Shaping a nanobody for a RelE/ParE family toxin

A phenylalanine on a strand near the N-terminus stands out in this site, an aromatic ring amid glutamates, with a helical surface of mixed charged and hydrophobic residues nearby. The target is a type II toxin-antitoxin system RelE/ParE family toxin from Flavobacteriales, possibly just one domain of it, and the binder is a nanobody. All structures and binding effects here come from computation, not measurement.

Target: MEYFIEISEEAKANIEEALNYYSVISTSLKDRFEAELSKSIDLLSKNPLQHQIRYRKIRIAFTSVFPYGIHYIVENEYVYIFNILHTKRFFK

Starting nanobody: QVQLQESGGGLVQAGGSLRLSCAASGRTIYISAMGWFRQAPGKEREFVATISWSGGRTYYTDSVKGRFTISRDNAKNTVYLQMNSLKPDDTAVYYCAAAESPRRDLPLEEAYDYWGQGTQVTVSS

Co-folded model of the target and the binder:
């Protein structure tokens, strides 16, 4: 069963920051990051419950090639993505 | 910041088939649905079909059910409208549209944030 994805304004800002960062390095790196992130979000629409709850219903799905975590909750048929954070900046 | 480009329109005889494509470019990561509307000469633009990324849901107007199929590629950048058993009444300019919001009523025009320029489909009898 597939879920509806909602991306918060804060998560959109996180995405834009990351896209800008990679675009300064190269257009091809930015394009690859965007494609990989899109794949990760699509997988969440299909199987969001496979990731363990980390803190107060919050789950984290890590991107495979790039060092980012997708922070989300699942309620009913919705996946609410609140943040997309660089793993080194998020982990203490 | 999304651009939509339709292709695949043309002239076809009644009973024939045609496949429309719509390619999205630009900041496509936020797109949650893409669909097709059409406008016949002298008529208001009307909903044809849409596919949602979330929920895997497809929607069709009644007059095309069983004849038209909407689908998307795995990369989420292109949607297709396979049109079978075409009738003269299907003659219209077909517009691709894209929405960012997953919670809007997708058959409604106001759910869509981006629009293509349209491709002409003409079905002769």

Numbering runs sequentially along each chain, with no antibody scheme. Mutations are always in the nanobody, and the toxin's residues are labelled "target". Each trial is compared with the working design, the best so far, which is initially the starting nanobody.

1. Tighter or looser binding after G55K? Result: Looser, by prediction. G55 in CDR2 only grazes target E2. A lysine might seem suited to that acidic neighbor, but the variant cannot be placed reliably, so no contacts explain the loss. The mutation is set aside.

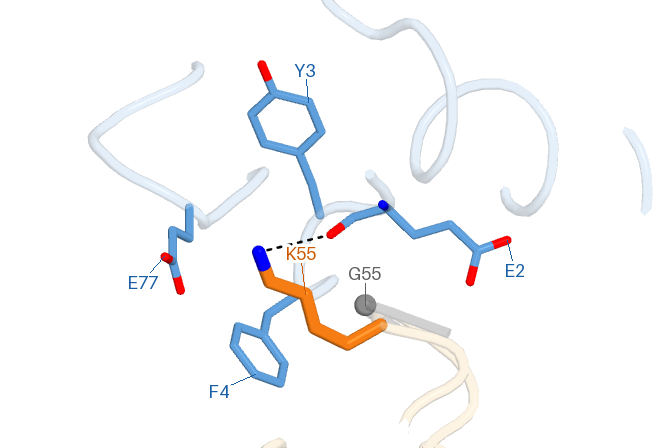
G55K beside target E2, Y3, F4 and E77, with the old side chain gray, the new one orange and target residues blue. Throughout, dashed lines are the polar contacts of just the one model drawn; the description keeps to bonds found in a majority of the models.

2. Should I prioritize T28S+I29T+P102V when choosing which binders to make? Result: No; predicted binding falls sharply. In CDR1, T28 skims target E34 while I29 rests against target I15, E34 and L37. P102 in CDR3 lies along target I5 and E6. The variant has no dependable pose. A small, polar threonine may suit the greasy helical patch poorly, though no mutation is isolated.

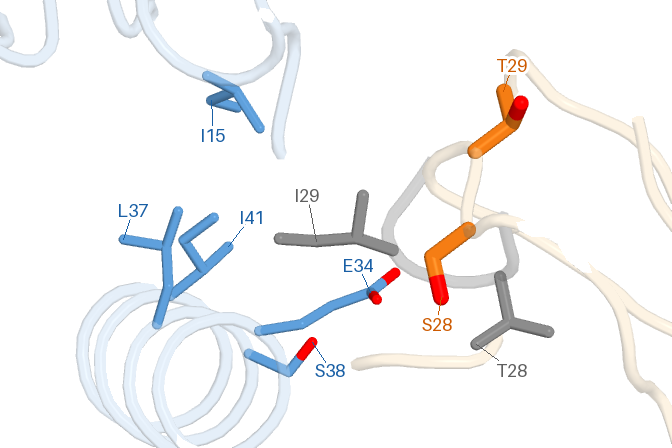
I29T and T28S, overlaid on the earlier pose, near target I15, E34 and L37.

3. Could you tell me whether G55H+G56R+P102Y is likely to hurt the interaction? Result: Yes, it is predicted to. G56 originally makes a backbone hydrogen bond to target E2, G55 brushes the same residue, and P102 meets target I5 and E6. Bulkier side chains could crowd this strand, but the variant's placement is too uncertain to tell.

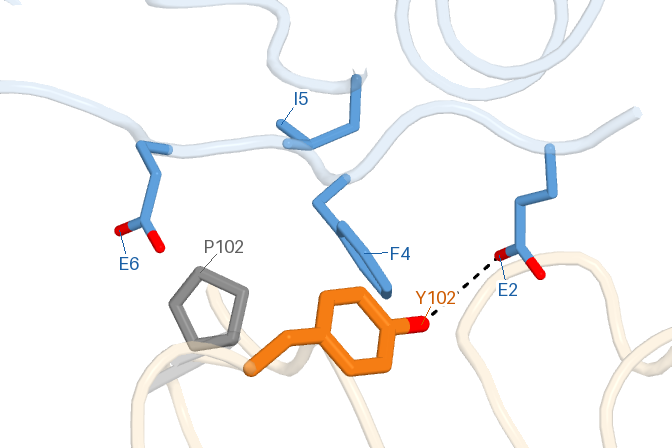
P102Y near target F4, I5 and E6.

4. What is the expected affinity change for Y30W+W53G+R57M? Result: A large predicted decrease. Y30 in CDR1 nestles against target K12, I15 and E16, hydrogen bonding to the K12 backbone and to E16. In CDR2, W53 hardly reaches target E2, while R57 touches target F4 and pairs with target E77. No trustworthy pose emerges. Tryptophan lacks the hydroxyl and methionine the charge, and either loss could matter.

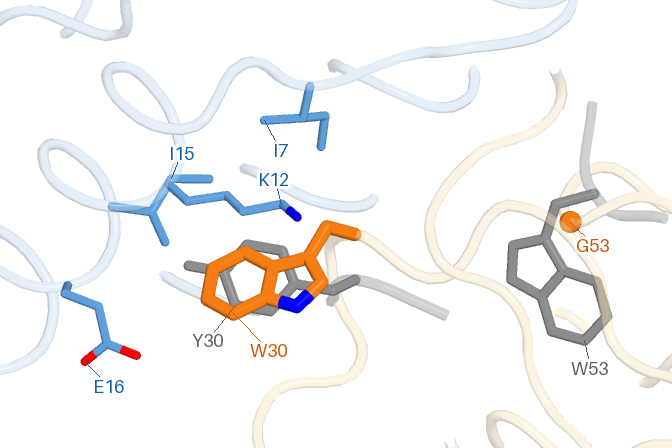
Y30W and W53G with target K12, I15 and E16.

5. Tighter or looser binding after R27F? Result: Much looser in the model. R27 in CDR1 forms a salt bridge with target E16 and leans on target L19. Phenylalanine could cover a leucine but cannot pair with a glutamate. The variant finds no convincing pose, and since this mutation stands alone, arginine's charge and reach probably matter here.

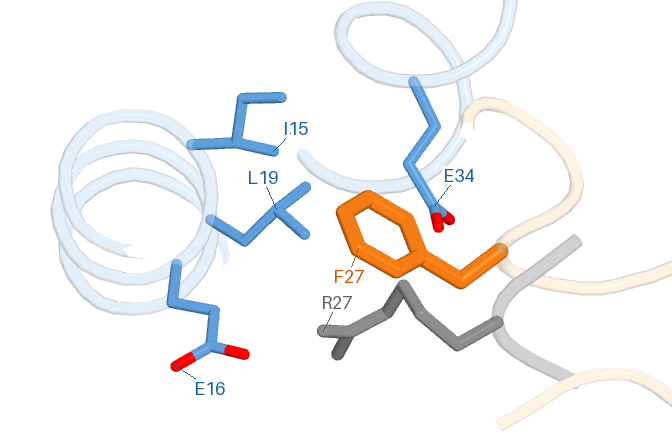
R27F near target E16, L19 and E34.

6. Should I prioritize S32R+S52Y+G55K? Result: Yes; predicted binding rises. Neither serine holds a steady contact. Now R32 in CDR1 lies against target I5 and forms a salt bridge with target D42, Y52 in CDR2 meets target F4, and K55 covers target E2 and F4 while pairing with target E77. Elsewhere, R27 gains a bridge to target E34, I29 reaches target S38, and S54 gains a backbone hydrogen bond to target S45. G56 lets go of target E2, R57 of target F4, and P102 of target E6. G55K alone loses in trial 1, so any benefit from it seems to depend on its partners. This becomes the working design.

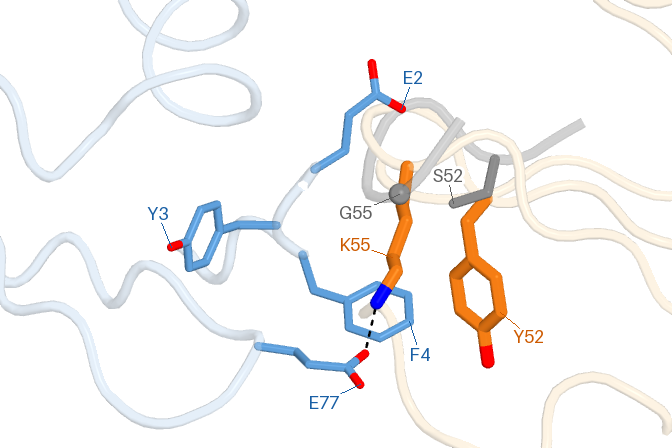
G55K and S52Y beside target E2, F4 and E77.

7. Is I29M+R32Y+E100D likely to hurt the interaction? Result: Yes, according to the prediction. M29 stays on the helical patch, trading target I41 for I15. Y32 merely skims the strands and gives up the bridge to target D42. In CDR3, E100 pairs with target K12, whereas the shorter D100 makes a backbone hydrogen bond to it instead. The lost charge pairs are plausible causes, and the working design stands.

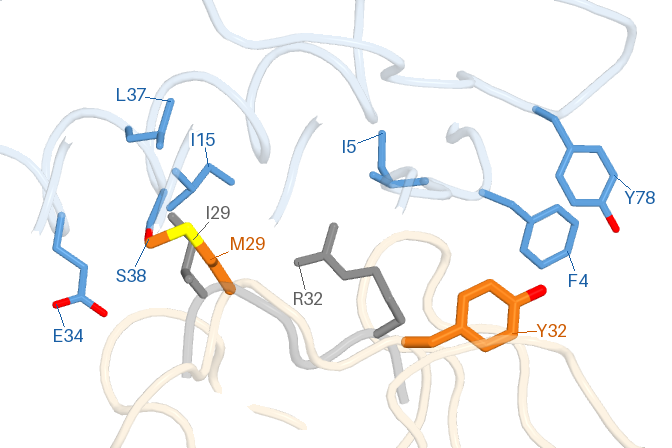
I29M and R32Y among target F4, I5, I15, E34 and L37.

8. What affinity change is expected for R27E+Y30L+R57L? Result: A modelled decrease. E27 replaces the bridges to target E16 and E34 with a like charge near E16. L30 touches only target K12, without tyrosine's hydrogen bonds, and position 57 is marginal either way. The bridge from R32 to target D42 also disappears. Repulsion and a thinner CDR1 contact probably share the blame.

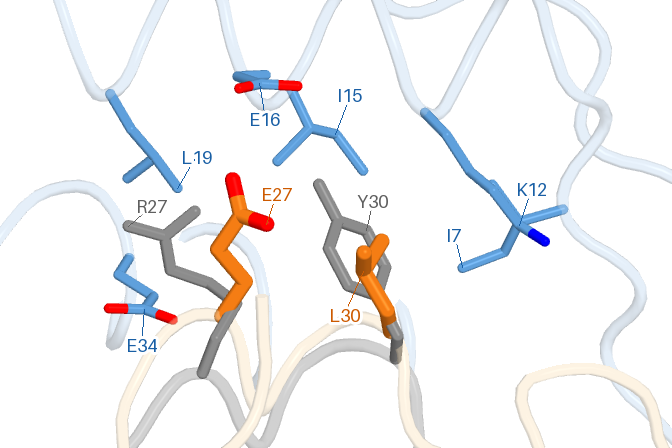
Y30L and R27E facing target K12, I15, E16 and E34.

9. Tighter or looser binding after R27Y+Y52V+R57Y? Result: Far looser, as computed. Y27 keeps contact with target L19 but loses the glutamate bridges. V52 still meets target F4, and Y57 holds nothing steadily. R32 parts from target D42, and E100 comes close to the like charge of target E9. The outcome echoes R27F, suggesting again that a ring cannot replace arginine, although the other mutations may contribute.

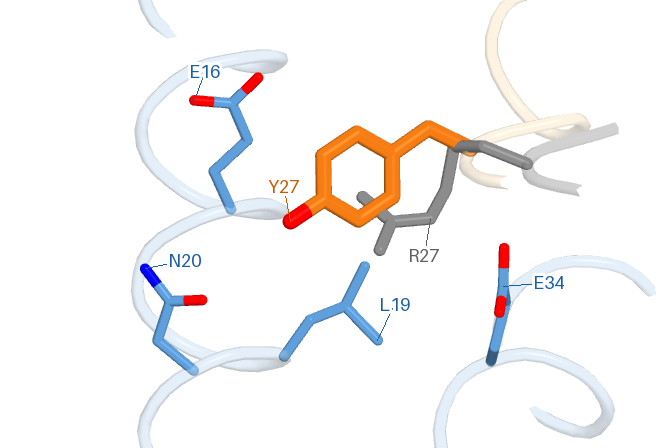
R27Y near target E16, L19 and E34.

10. Does R27Y+Y30D+S54A deserve priority? Result: No; expected binding drops steeply. The mutations remove R27's charge, Y30's ring and the hydroxyl of S54, a CDR2 residue that hydrogen bonds to the target Y3 backbone. No reliable pose remains. Aspartate would also bring negative charge toward target E16, one possible cause among several.

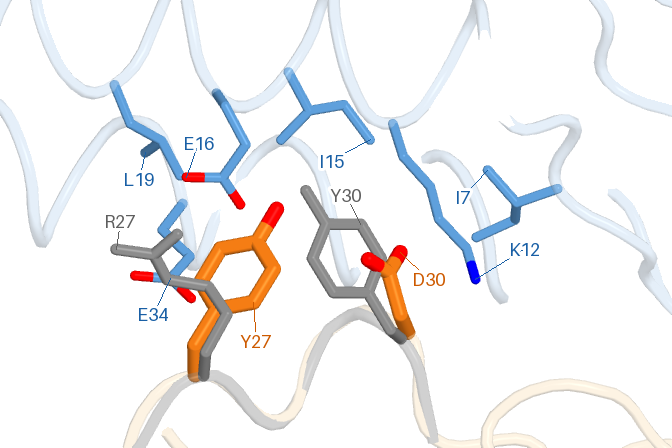
Y30D and R27Y, overlaid on the earlier pose, near target K12, I15 and E16.

11. Could you let me know whether I29L is likely to hurt the interaction? Result: No, predicted binding stays about the same. I29 contacts target E34, L37, S38 and I41, while L29 shifts to target I15 and S38, and R32 loses its bridge to target D42. The patch seems to accept either branched hydrophobe. The working design keeps isoleucine.

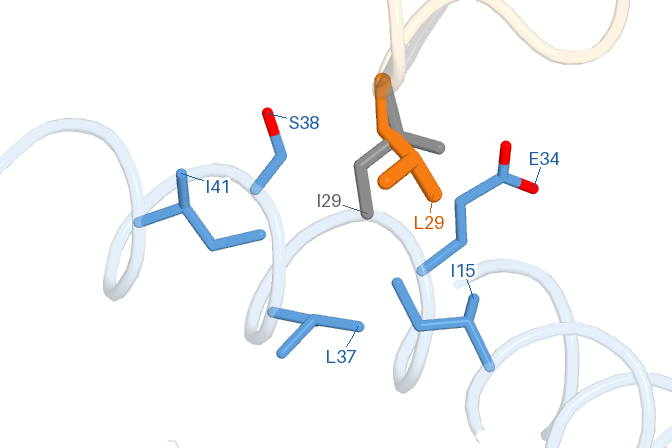
I29L among target I15, E34, L37, S38 and I41.

12. What is the expected affinity change for I29S+R32N+Y52W? Result: A large computed decrease. Serine withdraws hydrophobic bulk from target L37 and I41, asparagine cannot form a salt bridge with target D42, and tryptophan enlarges the ring beside target F4. The variant cannot be positioned with confidence, so these remain candidate explanations.

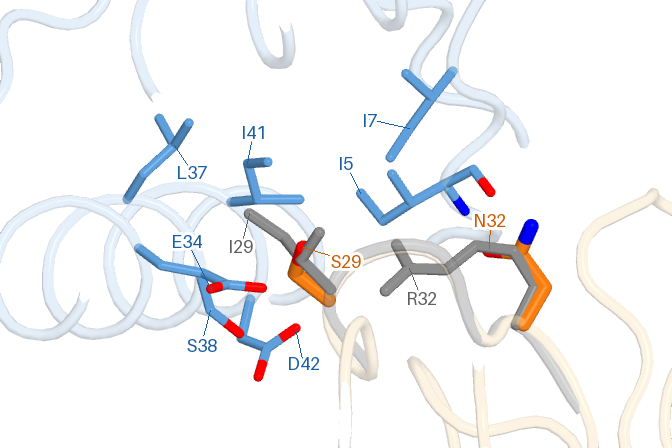
I29S and R32N, overlaid on the earlier pose, near target I5, L37, I41 and D42.

13. Tighter or looser binding after R32K+S54G+S101T? Result: Much looser, by prediction. Lysine preserves the charge that R32 offers target D42, though with a different shape. S54, which touches target Y3, I5 and S45, loses its side chain, and S101 in CDR3 only brushes target E6 to begin with. With no credible pose, contacts cannot say why such modest changes cost so much.

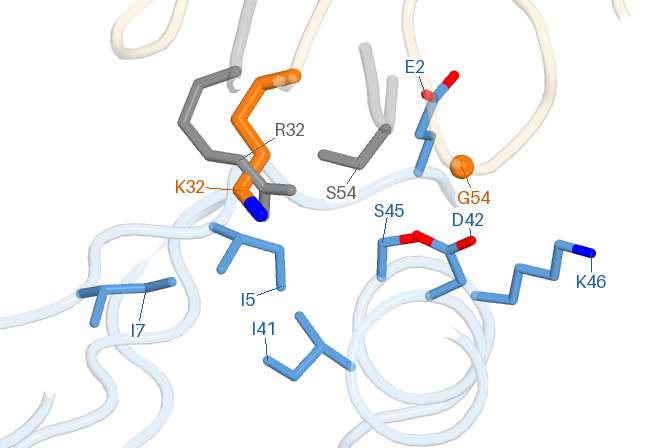
S54G and R32K near target I5, D42 and S45.

14. Should I prioritize W53K? Result: Yes; modelled binding rises. W53 has no steady partner in the working design, whereas K53 forms a salt bridge with target D42. In CDR3, P102 gains contact with target I5, and R103 pairs with target E6 and meets target Y78. I29 leaves target E34, and S54 loses its bond to target S45. Turning an idle ring into a complementary charge likely drives the gain. K53 joins the working design.

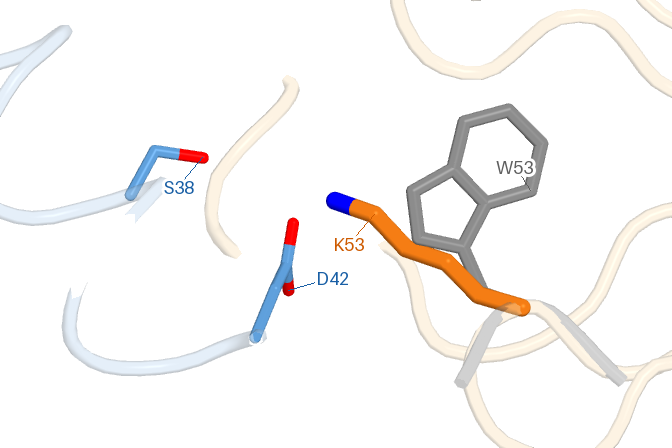
W53K beside target S38 and D42.

15. Is Y30S+Y52R+P102V likely to hurt the interaction? Result: Yes, the predicted harm is severe. Y30 spans target K12, I15 and E16, Y52 meets target F4, and P102 now sits against target F4, I5, E6 and Y78. The variant has no settled pose. Removing these rings plausibly weakens the fit to both helix and strands, but their shares cannot be separated.

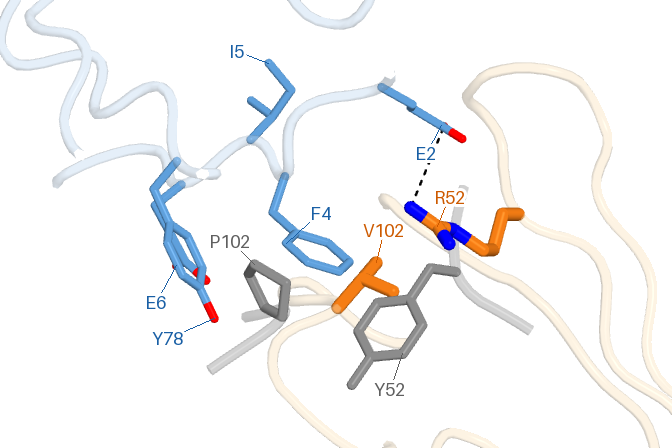
P102V and Y52R near target F4, I5, E6 and Y78.

16. What affinity change is expected for R103I? Result: A predicted decrease. R103 lies against target E6, Y78 and Y80, with a salt bridge to E6 and a hydrogen bond to Y80. I103 makes no lasting contact. An uncharged, greasy side chain may suit the neighborhood of that glutamate less well than a basic one, and the mutation is dropped.

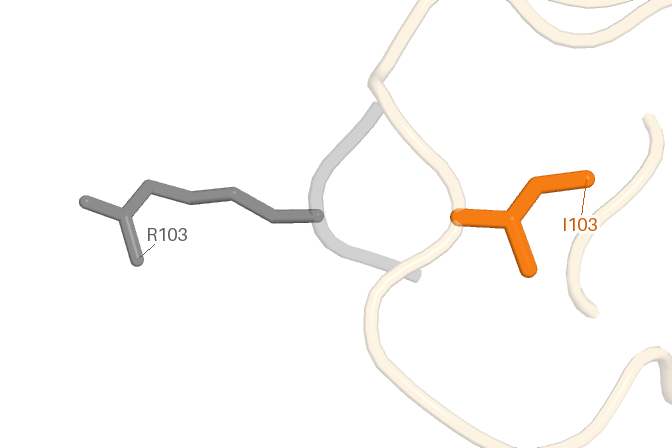
R103I, with the old binder overlaid on the new pose and no target residue near enough to draw.

17. Tighter or looser binding after I29L+R103K+A111G? Result: Tighter, as modelled. Position 29 moves from target L37, S38 and I41 to target I15 and E34. K103 keeps a positive charge but none of arginine's steady contacts, so those are apparently dispensable. Position 111 in CDR3 holds no steady contact before or after. The contacts do not explain the gain, and I29L alone is neutral on an earlier background in trial 11. All three mutations enter the working design.

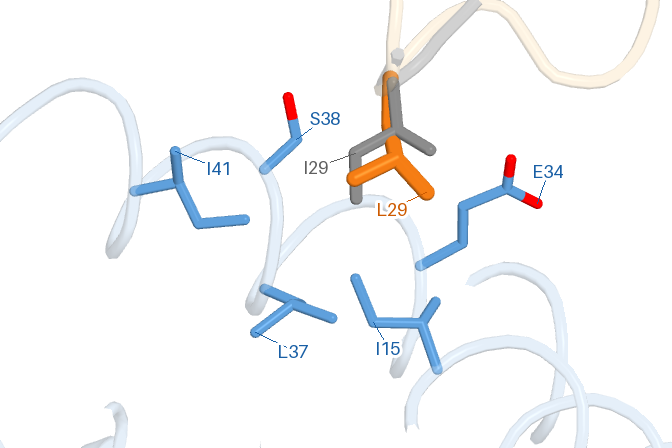
I29L beside target I15, E34, L37, S38 and I41.

18. Should I prioritize Y52R? Result: No; predicted binding falls. Both side chains contact target F4, so a change of partner is not the explanation. Tyrosine's ring may simply fit that phenylalanine better than a flexible, charged arginine does. Y52 stays.

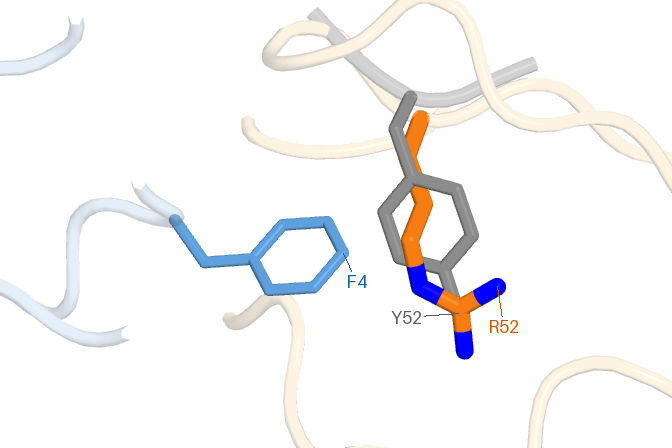
Y52R beside target F4.

The best design overall is the one from trial 17, carrying I29L+S32R+S52Y+W53K+G55K+R103K+A111G. Its predicted binding is far better than the starting nanobody's, and its interface is modelled with confidence.

Final nanobody: QVQLQESGGGLVQAGGSLRLSCAASGRTLYIRAMGWFRQAPGKEREFVATIYKSKGRTYYTDSVKGRFTISRDNAKNTVYLQMNSLKPDDTAVYYCAAAESPKRDLPLEEGYDYWGQGTQVTVSS

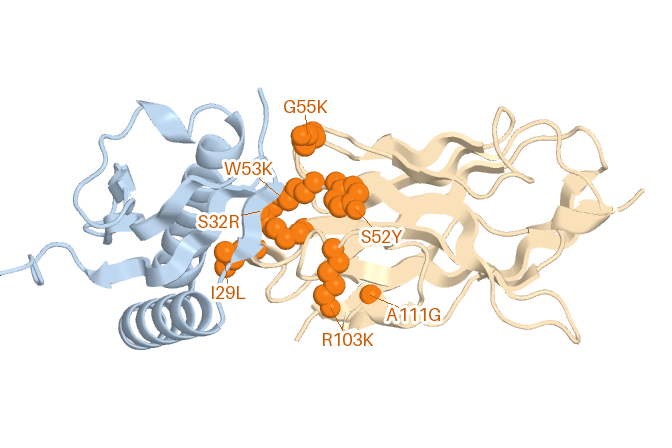
The whole final complex, with the target pale blue, the binder pale orange and side chains that differ from the start as orange spheres.

The predictions favor a binder that answers this target's acidic residues with positive charge: R27 for target E16 and E34, R32 and K53 for target D42, and K55 for target E77. E100 supplies the reverse pairing with target K12. On the helices, they favor Y30, which combines a ring with hydrogen bonds at target K12, I15 and E16, and leucine or isoleucine at 29. Along the strands, they favor Y52 and P102 against target F4, with S54 bonding to the target Y3 backbone and S101 to target E6. Position 103 seems to prefer a basic residue to isoleucine, even without a steady contact.

Single mutations give the clearest warnings, against phenylalanine at 27, arginine at 52, isoleucine at 103, and lysine at 55 in the otherwise unchanged starting nanobody. Combined mutations suggest, less firmly, avoiding acidic residues near target E16, small polar residues at 29, and replacement of Y30, R32, S54 or P102.